User: The target is a putative bacterial endonuclease: MFYVYILKSEKDGNLYTGYTNNLKRRIEEHNSGKSTSTKLRKPFELIYYEAYKLREDATHREKMLKEHGRSLGGLKRRISKSLKS

The starting binder is this nanobody: EVQLVESGGGVVQPGGSLRLSCAASGFTVKDYILYWYRQAAGIERELIASIGINGVTKYVDSVKGRFTISRDNSENTMYLQMNSLRAEDTGLYYCAAQDEWALGSDDNDDDLYWGQGTLVTVSS

Here is the predicted structure of the unmutated complex.
């Protein structure tokens, strides 16, 4: 399974979005300071993820989110309470 | 190419004020999460302030009430107003920017853009 996921930093309240084939391991890495981009912002809370069987479907989803288009707007509406928590 | 350039650092007396600027190019500051970090000698770089895309600001306790982060979308620039400066505020100050929806991967999770830093010295 391939995961597209969203973390919220408890330190700054801002998001981190990521892609991984092992969600539990990756979250533990972020929260233990093993990721250079996130170690200064830990700890994180997982607030959303999507799972795909095929890597191509997950990377397509990543591309659509990056383009700040309709896919991003729809996702923000669906998880608006989680984004604000 | 994304670029961040800090300015406004200098030497100031305790109790004084400085205003740091972070001029951005290659992206629009209104679409990014923006941060100020600082690094004192011999200490790991620390986050001190952030401003989200929605304009919500956050501060660490040691600067809260003294520092104000802001952004000017028309000038594509972020600021840090530092008041009531103390000797402990001495350090190299960095701005950073993040697209909150750019996905980090297991192999390349460094997606923050960094400035080169500006030195702030608070000495009596």
């Amino acid at each position: 399974m391939f995961y597209v996921y969203i973390l919220k930093s408890e330190k700054d309240g801002n998001l981190y979005t990521g892609y991984t084939n092992n969600l539990k391991r990756r979250i533990e890495e972020h929260n233990s300071g093993k990721s250079t981009s996130t170690k200064l912002r830990k700890p994180f809370e997982l607030i959303y993820y999507e799972a795909y069987k095929l890597r191509e479907d997950a990377t397509h989803r990543e591309k659509m989110l990056k383009e700040h288009g309709r896919s991003l707007g729809g996702l923000k509406r669906r998880i608006s309470k989680s984004l604000k928590s | 190419e994304v670029q961040l350039v800090e300015s406004g650092g200098g030497v100031v007396q305790p109790g004084g004020s400085l205003r740091l600027s972070c001029a951005a190019s290659g992206f629009t500051v209104k679409d990014y999460i923006l941060y100020w970090y600082r690094q004192a000698a011999g200490i790991e770089r620390e986050l001190i302030a952030s401003i989200g895309i929605n304009g919500v600001t956050k501060y660490v306790d040691s600067v809260k009430g003294r520092f104000t982060i802001s952004r000017d979308n028309s000038e594509n620039t972020m600021y840090l107003q530092m008041n009531s400066l103390r000797a402990e505020d001495t350090g190299l100050y960095y701005c950073a920017a993040q697209d909150e929806w750019a996905l980090g991967s297991d192999d390349n999770d460094d997606d923050l853009y960094w400035g080169q830093g500006t030195l702030v010295t608070v000495s009596s």

How does it sit on the target?

Expert: The predictions do not settle on a placement. All structures here, and all verdicts on whether a swap strengthens, weakens or maintains binding, are computed rather than measured. Numbering is sequential along each chain, and residues are the binder's unless marked as the target's. The starting design is the initial reference.

User: What does D109N do in CDR3?

Expert: It is predicted to be damaging, so the reference stays. The swap removes a negative charge while keeping the shape, but without a reliable placement, contacts cannot explain the result.

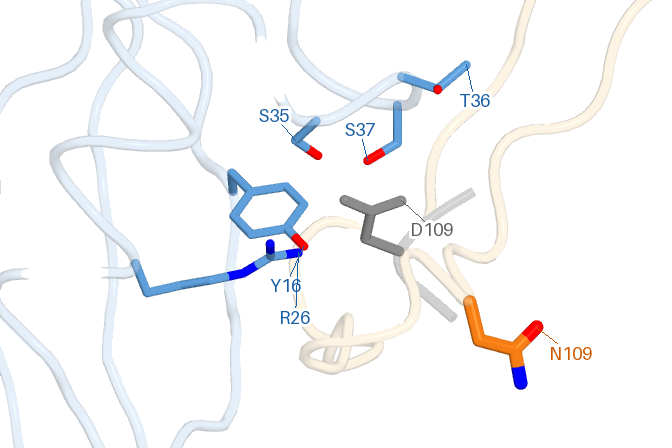
D109N, with the old side chain gray, the new one orange, and target residues including Y16, R26 and S37 blue. In every panel, a dashed line is a polar contact in that particular model; the discussion ignores those that don't recur across predictions.

User: And W101F, in the same loop?

Expert: This is predicted to be tolerated, without a gain, so W101 stays. The smaller aromatic ring leaves the placement uncertain.

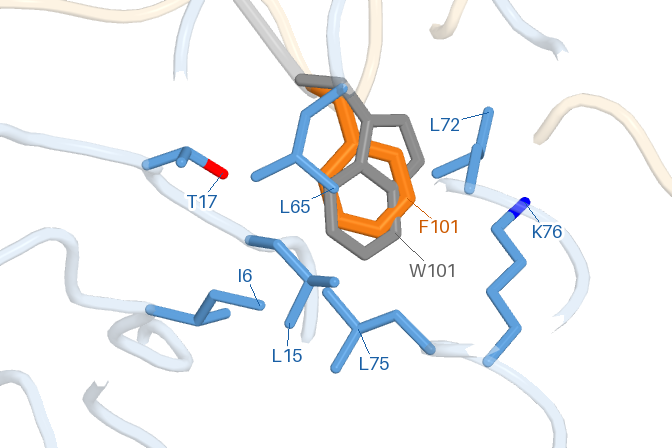
W101F with target I6, L15, T17 and L72.

User: What about S105L/D110H in CDR3?

Expert: Predicted binding is about unchanged, and neither swap is kept. A placement does emerge, with L105 against target Y19 and T20, while H110 finds no consistent partner.

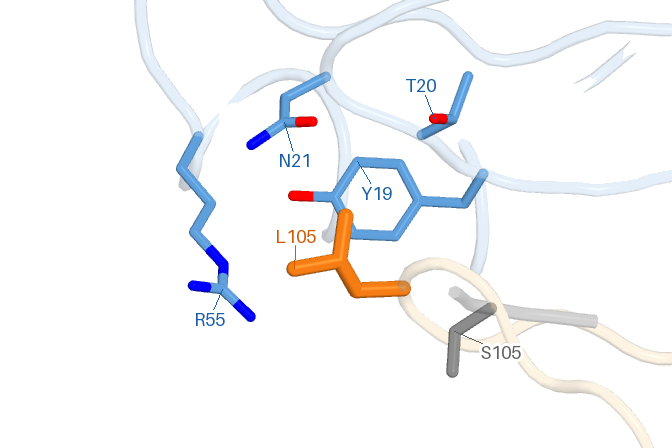
S105L with target Y19, T20 and N21.

User: How does G52I/D106N fare, spanning CDR2 and CDR3?

Expert: This design is predicted to bind more weakly and is dropped. It adds bulk at 52 and removes charge at 106, but its placement is unresolved and neither swap can be singled out.

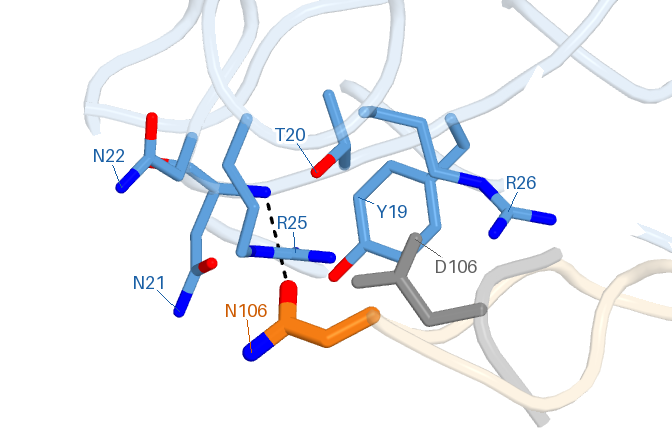
D106N with target T20, R25 and R26.

User: And D111Y in CDR3?

Expert: It is predicted to be tolerated, leaving the reference unchanged. Exchanging the acid for an aromatic ring gives no dependable placement to interpret.

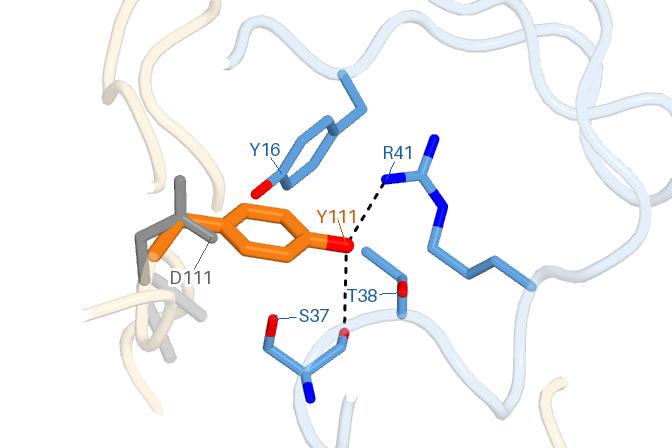
D111Y with target Y16, S37 and R41.

User: What happens with G104P in CDR3?

Expert: It is predicted to be advantageous and becomes the reference. The binder now has a defined placement, with P104 resting against target Y16 and sharing a backbone hydrogen bond with target Y19. Proline restricts a flexible loop, which may help it settle at this stage.

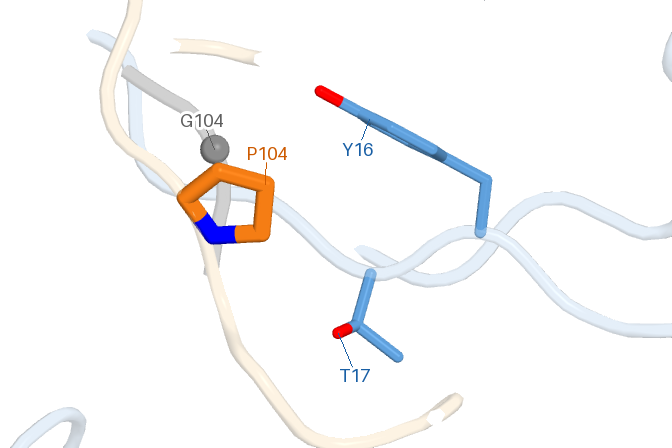
G104P with target Y16 and T17.

User: What about T57P/K58G in CDR2?

Expert: This design is predicted to bind more tightly, and both swaps carry forward. T57 had no regular partner, while K58 hydrogen-bonded to the backbone of target D12. Their replacements only graze target K11, with G58 also brushing target L40.

The binder shifts, bringing I33 against target R41 and framework L47 against target T36 and K39. Meanwhile Y35 leaves target D12 and N14, and Y37 leaves target L40. The benefit may come from this repositioning, with neither swap isolated.

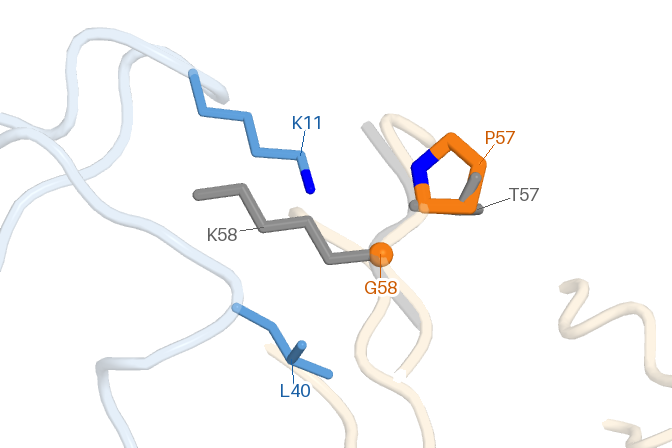
T57P/K58G with target K11 and L40, the old binder overlaid on the new pose.

User: And G52S in CDR2?

Expert: The swap is predicted to be advantageous and joins the reference. Glycine only skimmed target N14. Serine hydrogen-bonds to it and lies against target D12, while the backbone of N54 also bonds to target N14. A small hydroxyl side chain seems to suit this polar patch.

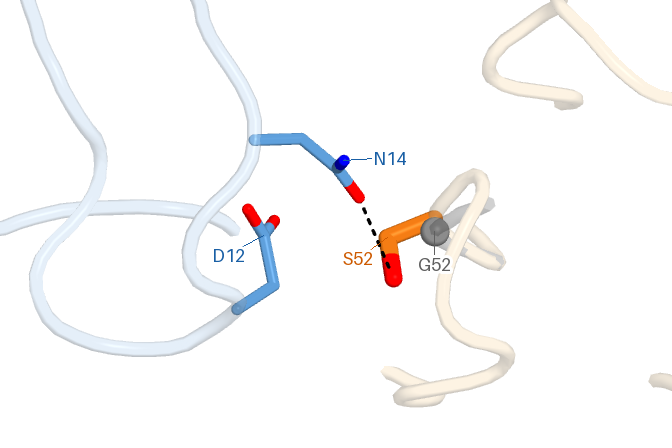
G52S with target D12 and N14.

User: How about Q98V/P104F in CDR3?

Expert: The pair is predicted to be tolerated but is not adopted. V98 loses glutamine's faint contact with target Y16 and S37. F104 retains the contacts with target Y16 and Y19 and adds a backbone bond to target T17. Possibly offsetting that, hydrogen bonds disappear from S52 and N54 to target N14, and from D99 to target H68.

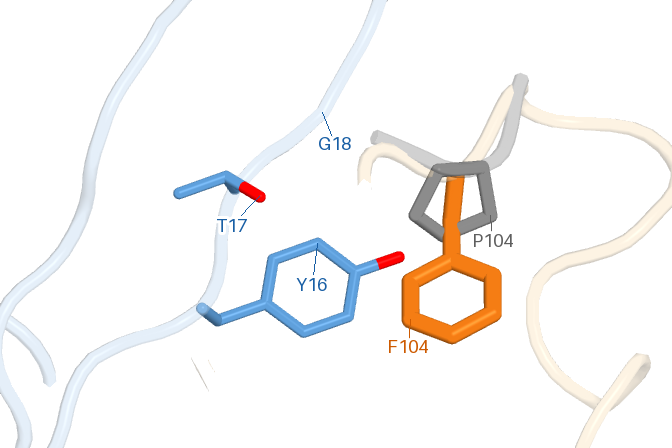
P104F with target Y16, T17 and G18.

User: What does S52H do?

Expert: It is predicted to be severely damaging, so serine stays. Histidine loses the contact with target D12 and the hydrogen bond to target N14, which it merely brushes. The binder moves, taking I33 off target R41 and Y35 off target S37, both toward target N14. The ring is probably too large for the space serine fills.

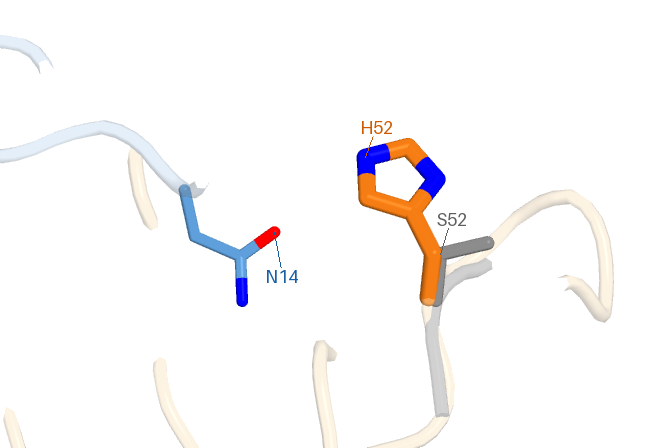
S52H with target N14, the old binder overlaid on the new pose.

User: What about D111Y on this reference?

Expert: Predicted binding holds about level, and D111 stays. The aspartate only grazes target K66 here and tyrosine finds no lasting partner, so little seems to be at stake.

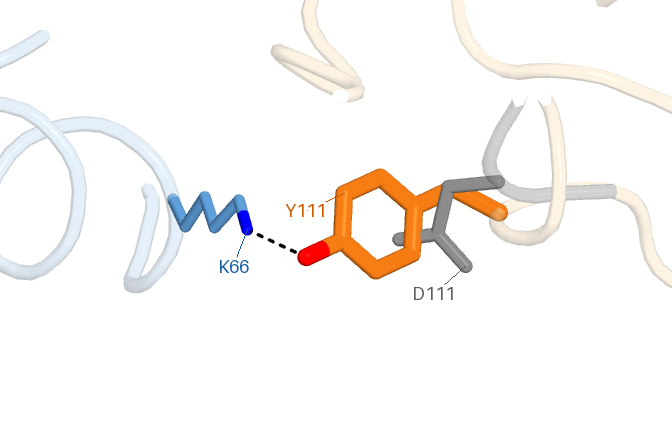
D111Y with target K66.

User: And P104V?

Expert: Valine is predicted to be tolerated, without displacing the reference. It preserves the contacts with target Y16 and Y19 and, having the amide hydrogen proline lacks, adds a backbone bond to target T17. L103 reaches target V4, but W101 and L103 each lose an interaction with target T17, and D99 loses its bond to target H68. These changes may cancel.

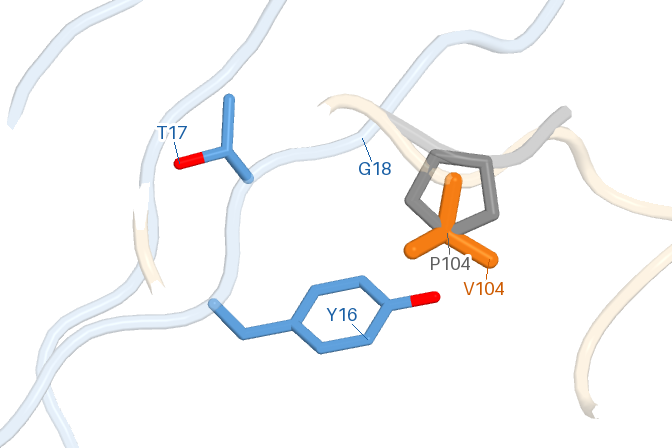
P104V with target Y16, T17 and G18.

User: What if P104G restores the glycine?

Expert: That too is predicted to be tolerated, and P104 stays. Glycine gives up target Y16 but pairs with the backbone of target T17 and Y19. L103 trades target L65 and its bond to target T17 for target V4, and W101 leaves target T17. S105 bonds to target R26, and D111 forms a salt bridge with target K66. Proline's earlier advantage thus seems to depend on the surrounding sequence.

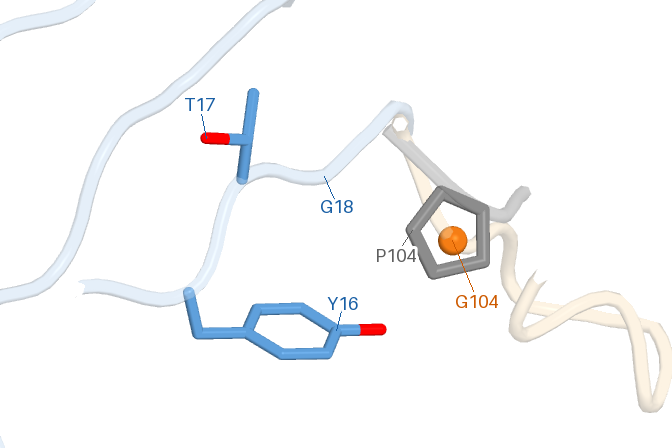
P104G with target Y16, T17 and G18.

User: How does L103F fare in CDR3?

Expert: The design is predicted to bind more tightly and becomes the reference. Like leucine, phenylalanine contacts target T17, L65 and K66, but it leaves target G18 and reaches target V4 and I6. The larger ring probably fills this mostly hydrophobic space between strands and helix better. W101 gains a backbone bond to target H68, while E100 loses one to target T17.

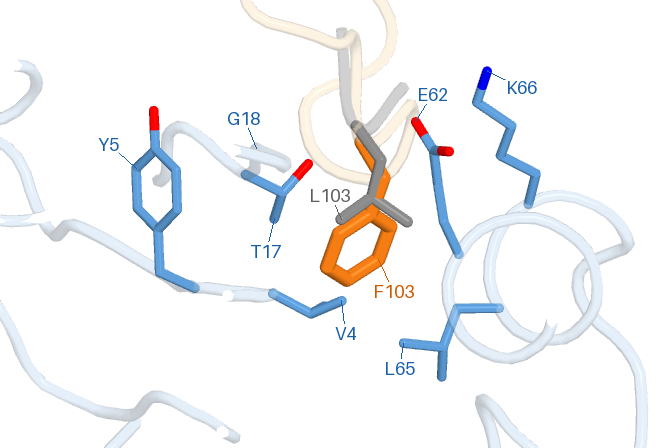
L103F with target V4, T17, L65 and K66.

User: And P57T/P104A?

Expert: Together they are predicted to be advantageous, and both are kept. Position 57 skims target K11 either way. A104 gives up proline's contact with target Y16 but bonds to the backbone of target T17 as well as Y19. F103 also pairs with the backbone of target T17 and exchanges target I6 for L72. Q98 settles against target Y16, while W101 stops leaning on target H68. Better pairing along the target strand is a plausible cause, though neither swap is isolated.

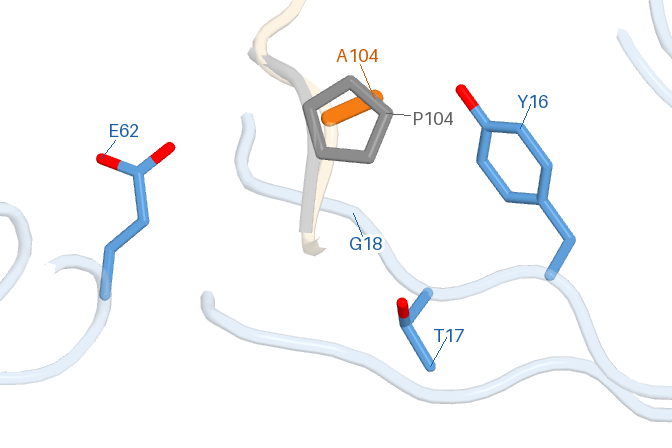
P104A with target Y16, T17 and G18.

User: What about Y35E in CDR1?

Expert: It is predicted to be tolerated, and Y35 stays. Tyrosine lay against target S37 and bonded to its backbone, whereas glutamate hardly reaches it. Y37 leaves target T36, and S52 and N54 lose their bonds to target N14, while Q98 gains one to target R41. The contacts do not explain why these losses cost so little.

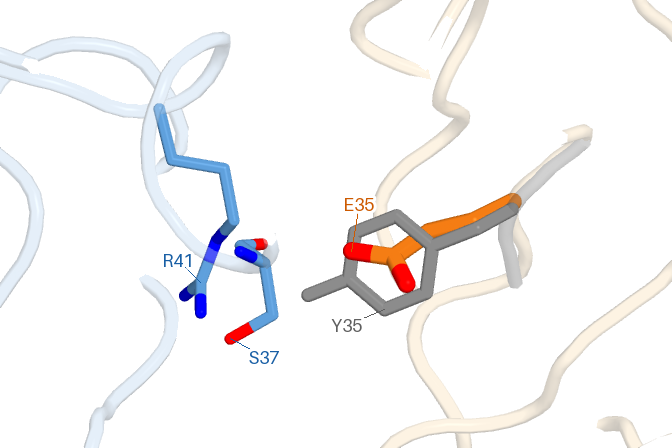
Y35E with target S37 and R41.

User: And I53N in CDR2?

Expert: This design is predicted to bind far more weakly and is discarded. Both residues touch target N14 and bond to it through their backbone. However, S52 and N54 lose their bonds to target N14, and Q98 leaves target Y16. Isoleucine may support the loop's shape, but those same bonds vanish in tolerated designs, so the size of the drop is unexplained.

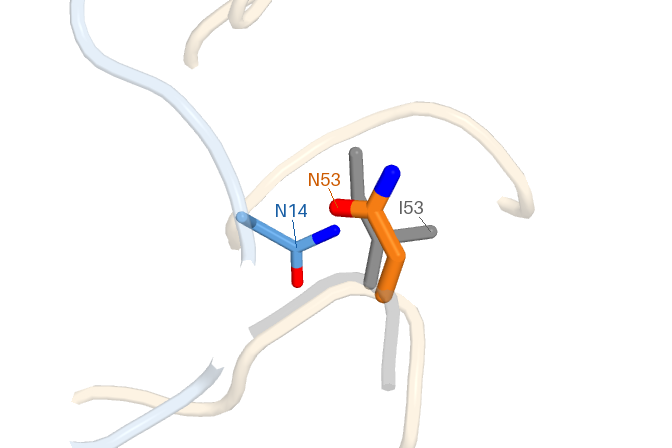
I53N with target N14.

User: What does I33Q do in CDR1?

Expert: Predicted binding is essentially preserved, and the reference stands. Glutamine lies against target R41 as isoleucine did, suggesting that either side chain offers enough surface. N54 adds contact and a hydrogen bond with target N14, without evident benefit.

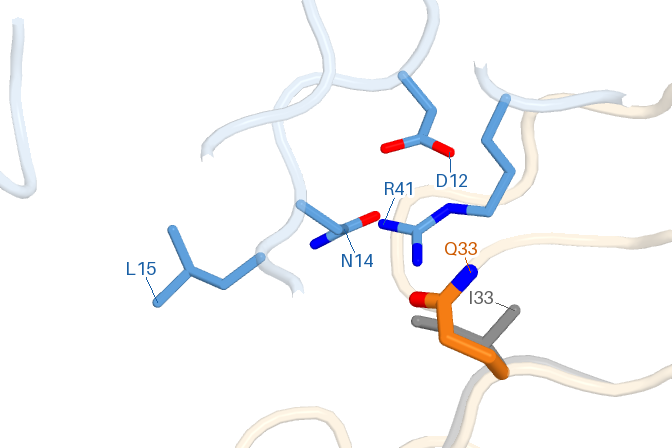
I33Q with target N14 and R41.

User: And A104P/D111Y?

Expert: The pair is predicted to be damaging and is not kept. Proline loses alanine's backbone bonds to target T17 and Y19 and only skims that strand. F103 loses its backbone pairing with target T17 and moves from target L72 to I6, while W101 regains contact with target H68. Y111 finds no partner, forfeiting the salt bridge D111 makes with target K66 in this reference. Either swap could contribute, since that bridge was not seen in the references where D111Y was tolerated.

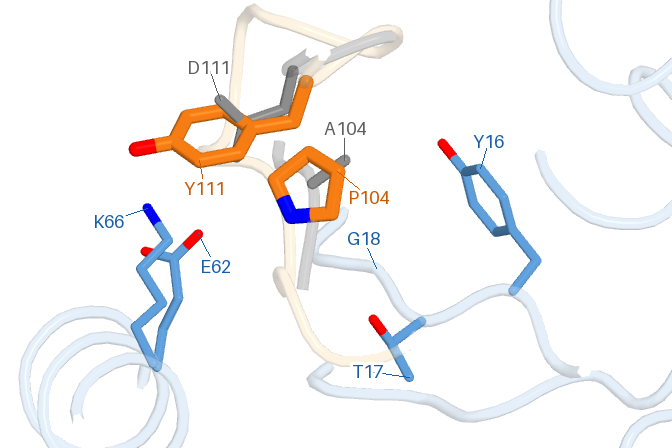
A104P/D111Y with target Y16, T17 and K66.

User: Which design comes out best overall?

Expert: The one carrying G52S/K58G/L103F/G104A, with T57 restored. It has a confidently modelled interface and is predicted to bind far more tightly than the start: EVQLVESGGGVVQPGGSLRLSCAASGFTVKDYILYWYRQAAGIERELIASISINGVTGYVDSVKGRFTISRDNSENTMYLQMNSLRAEDTGLYYCAAQDEWAFASDDNDDDLYWGQGTLVTVSS

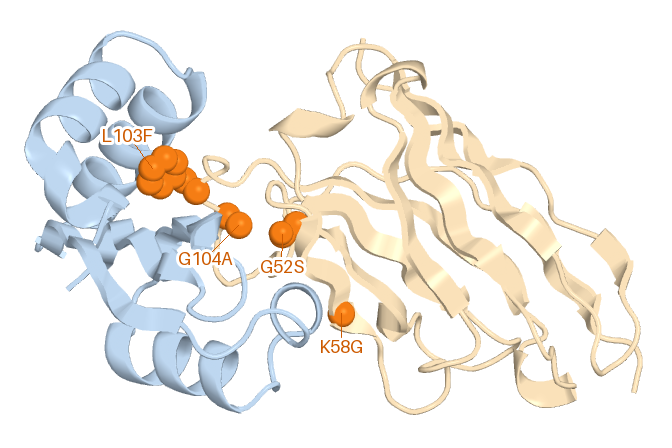
The whole final complex, with the target pale blue, the binder pale orange and side chains that differ from the start as orange spheres.

User: What does this target want from a binder?

Expert: The predictions favor a CDR3 whose backbone pairs with target T17 and Y19, with a large hydrophobic ring at 103 reaching target V4, L65 and L72. Position 104 accepts varied side chains, with alanine in the best design. W101 lies among target I6, L15, L72 and L83. Acidic residues meet positive charges, D106 at target R25 and R26 and D111 at target K66, though the value of these W101 and charge contacts is not isolated.

In CDR2, the predictions favor a small hydrogen-bonding serine at 52 and isoleucine at 53, both beside target N14, along with the placement that accompanies G58. CDR1 is more forgiving, accepting glutamine at 33 or glutamate at 35. They argue against bulk at 52, asparagine at 53, and combining proline at 104 with loss of the acid at 111.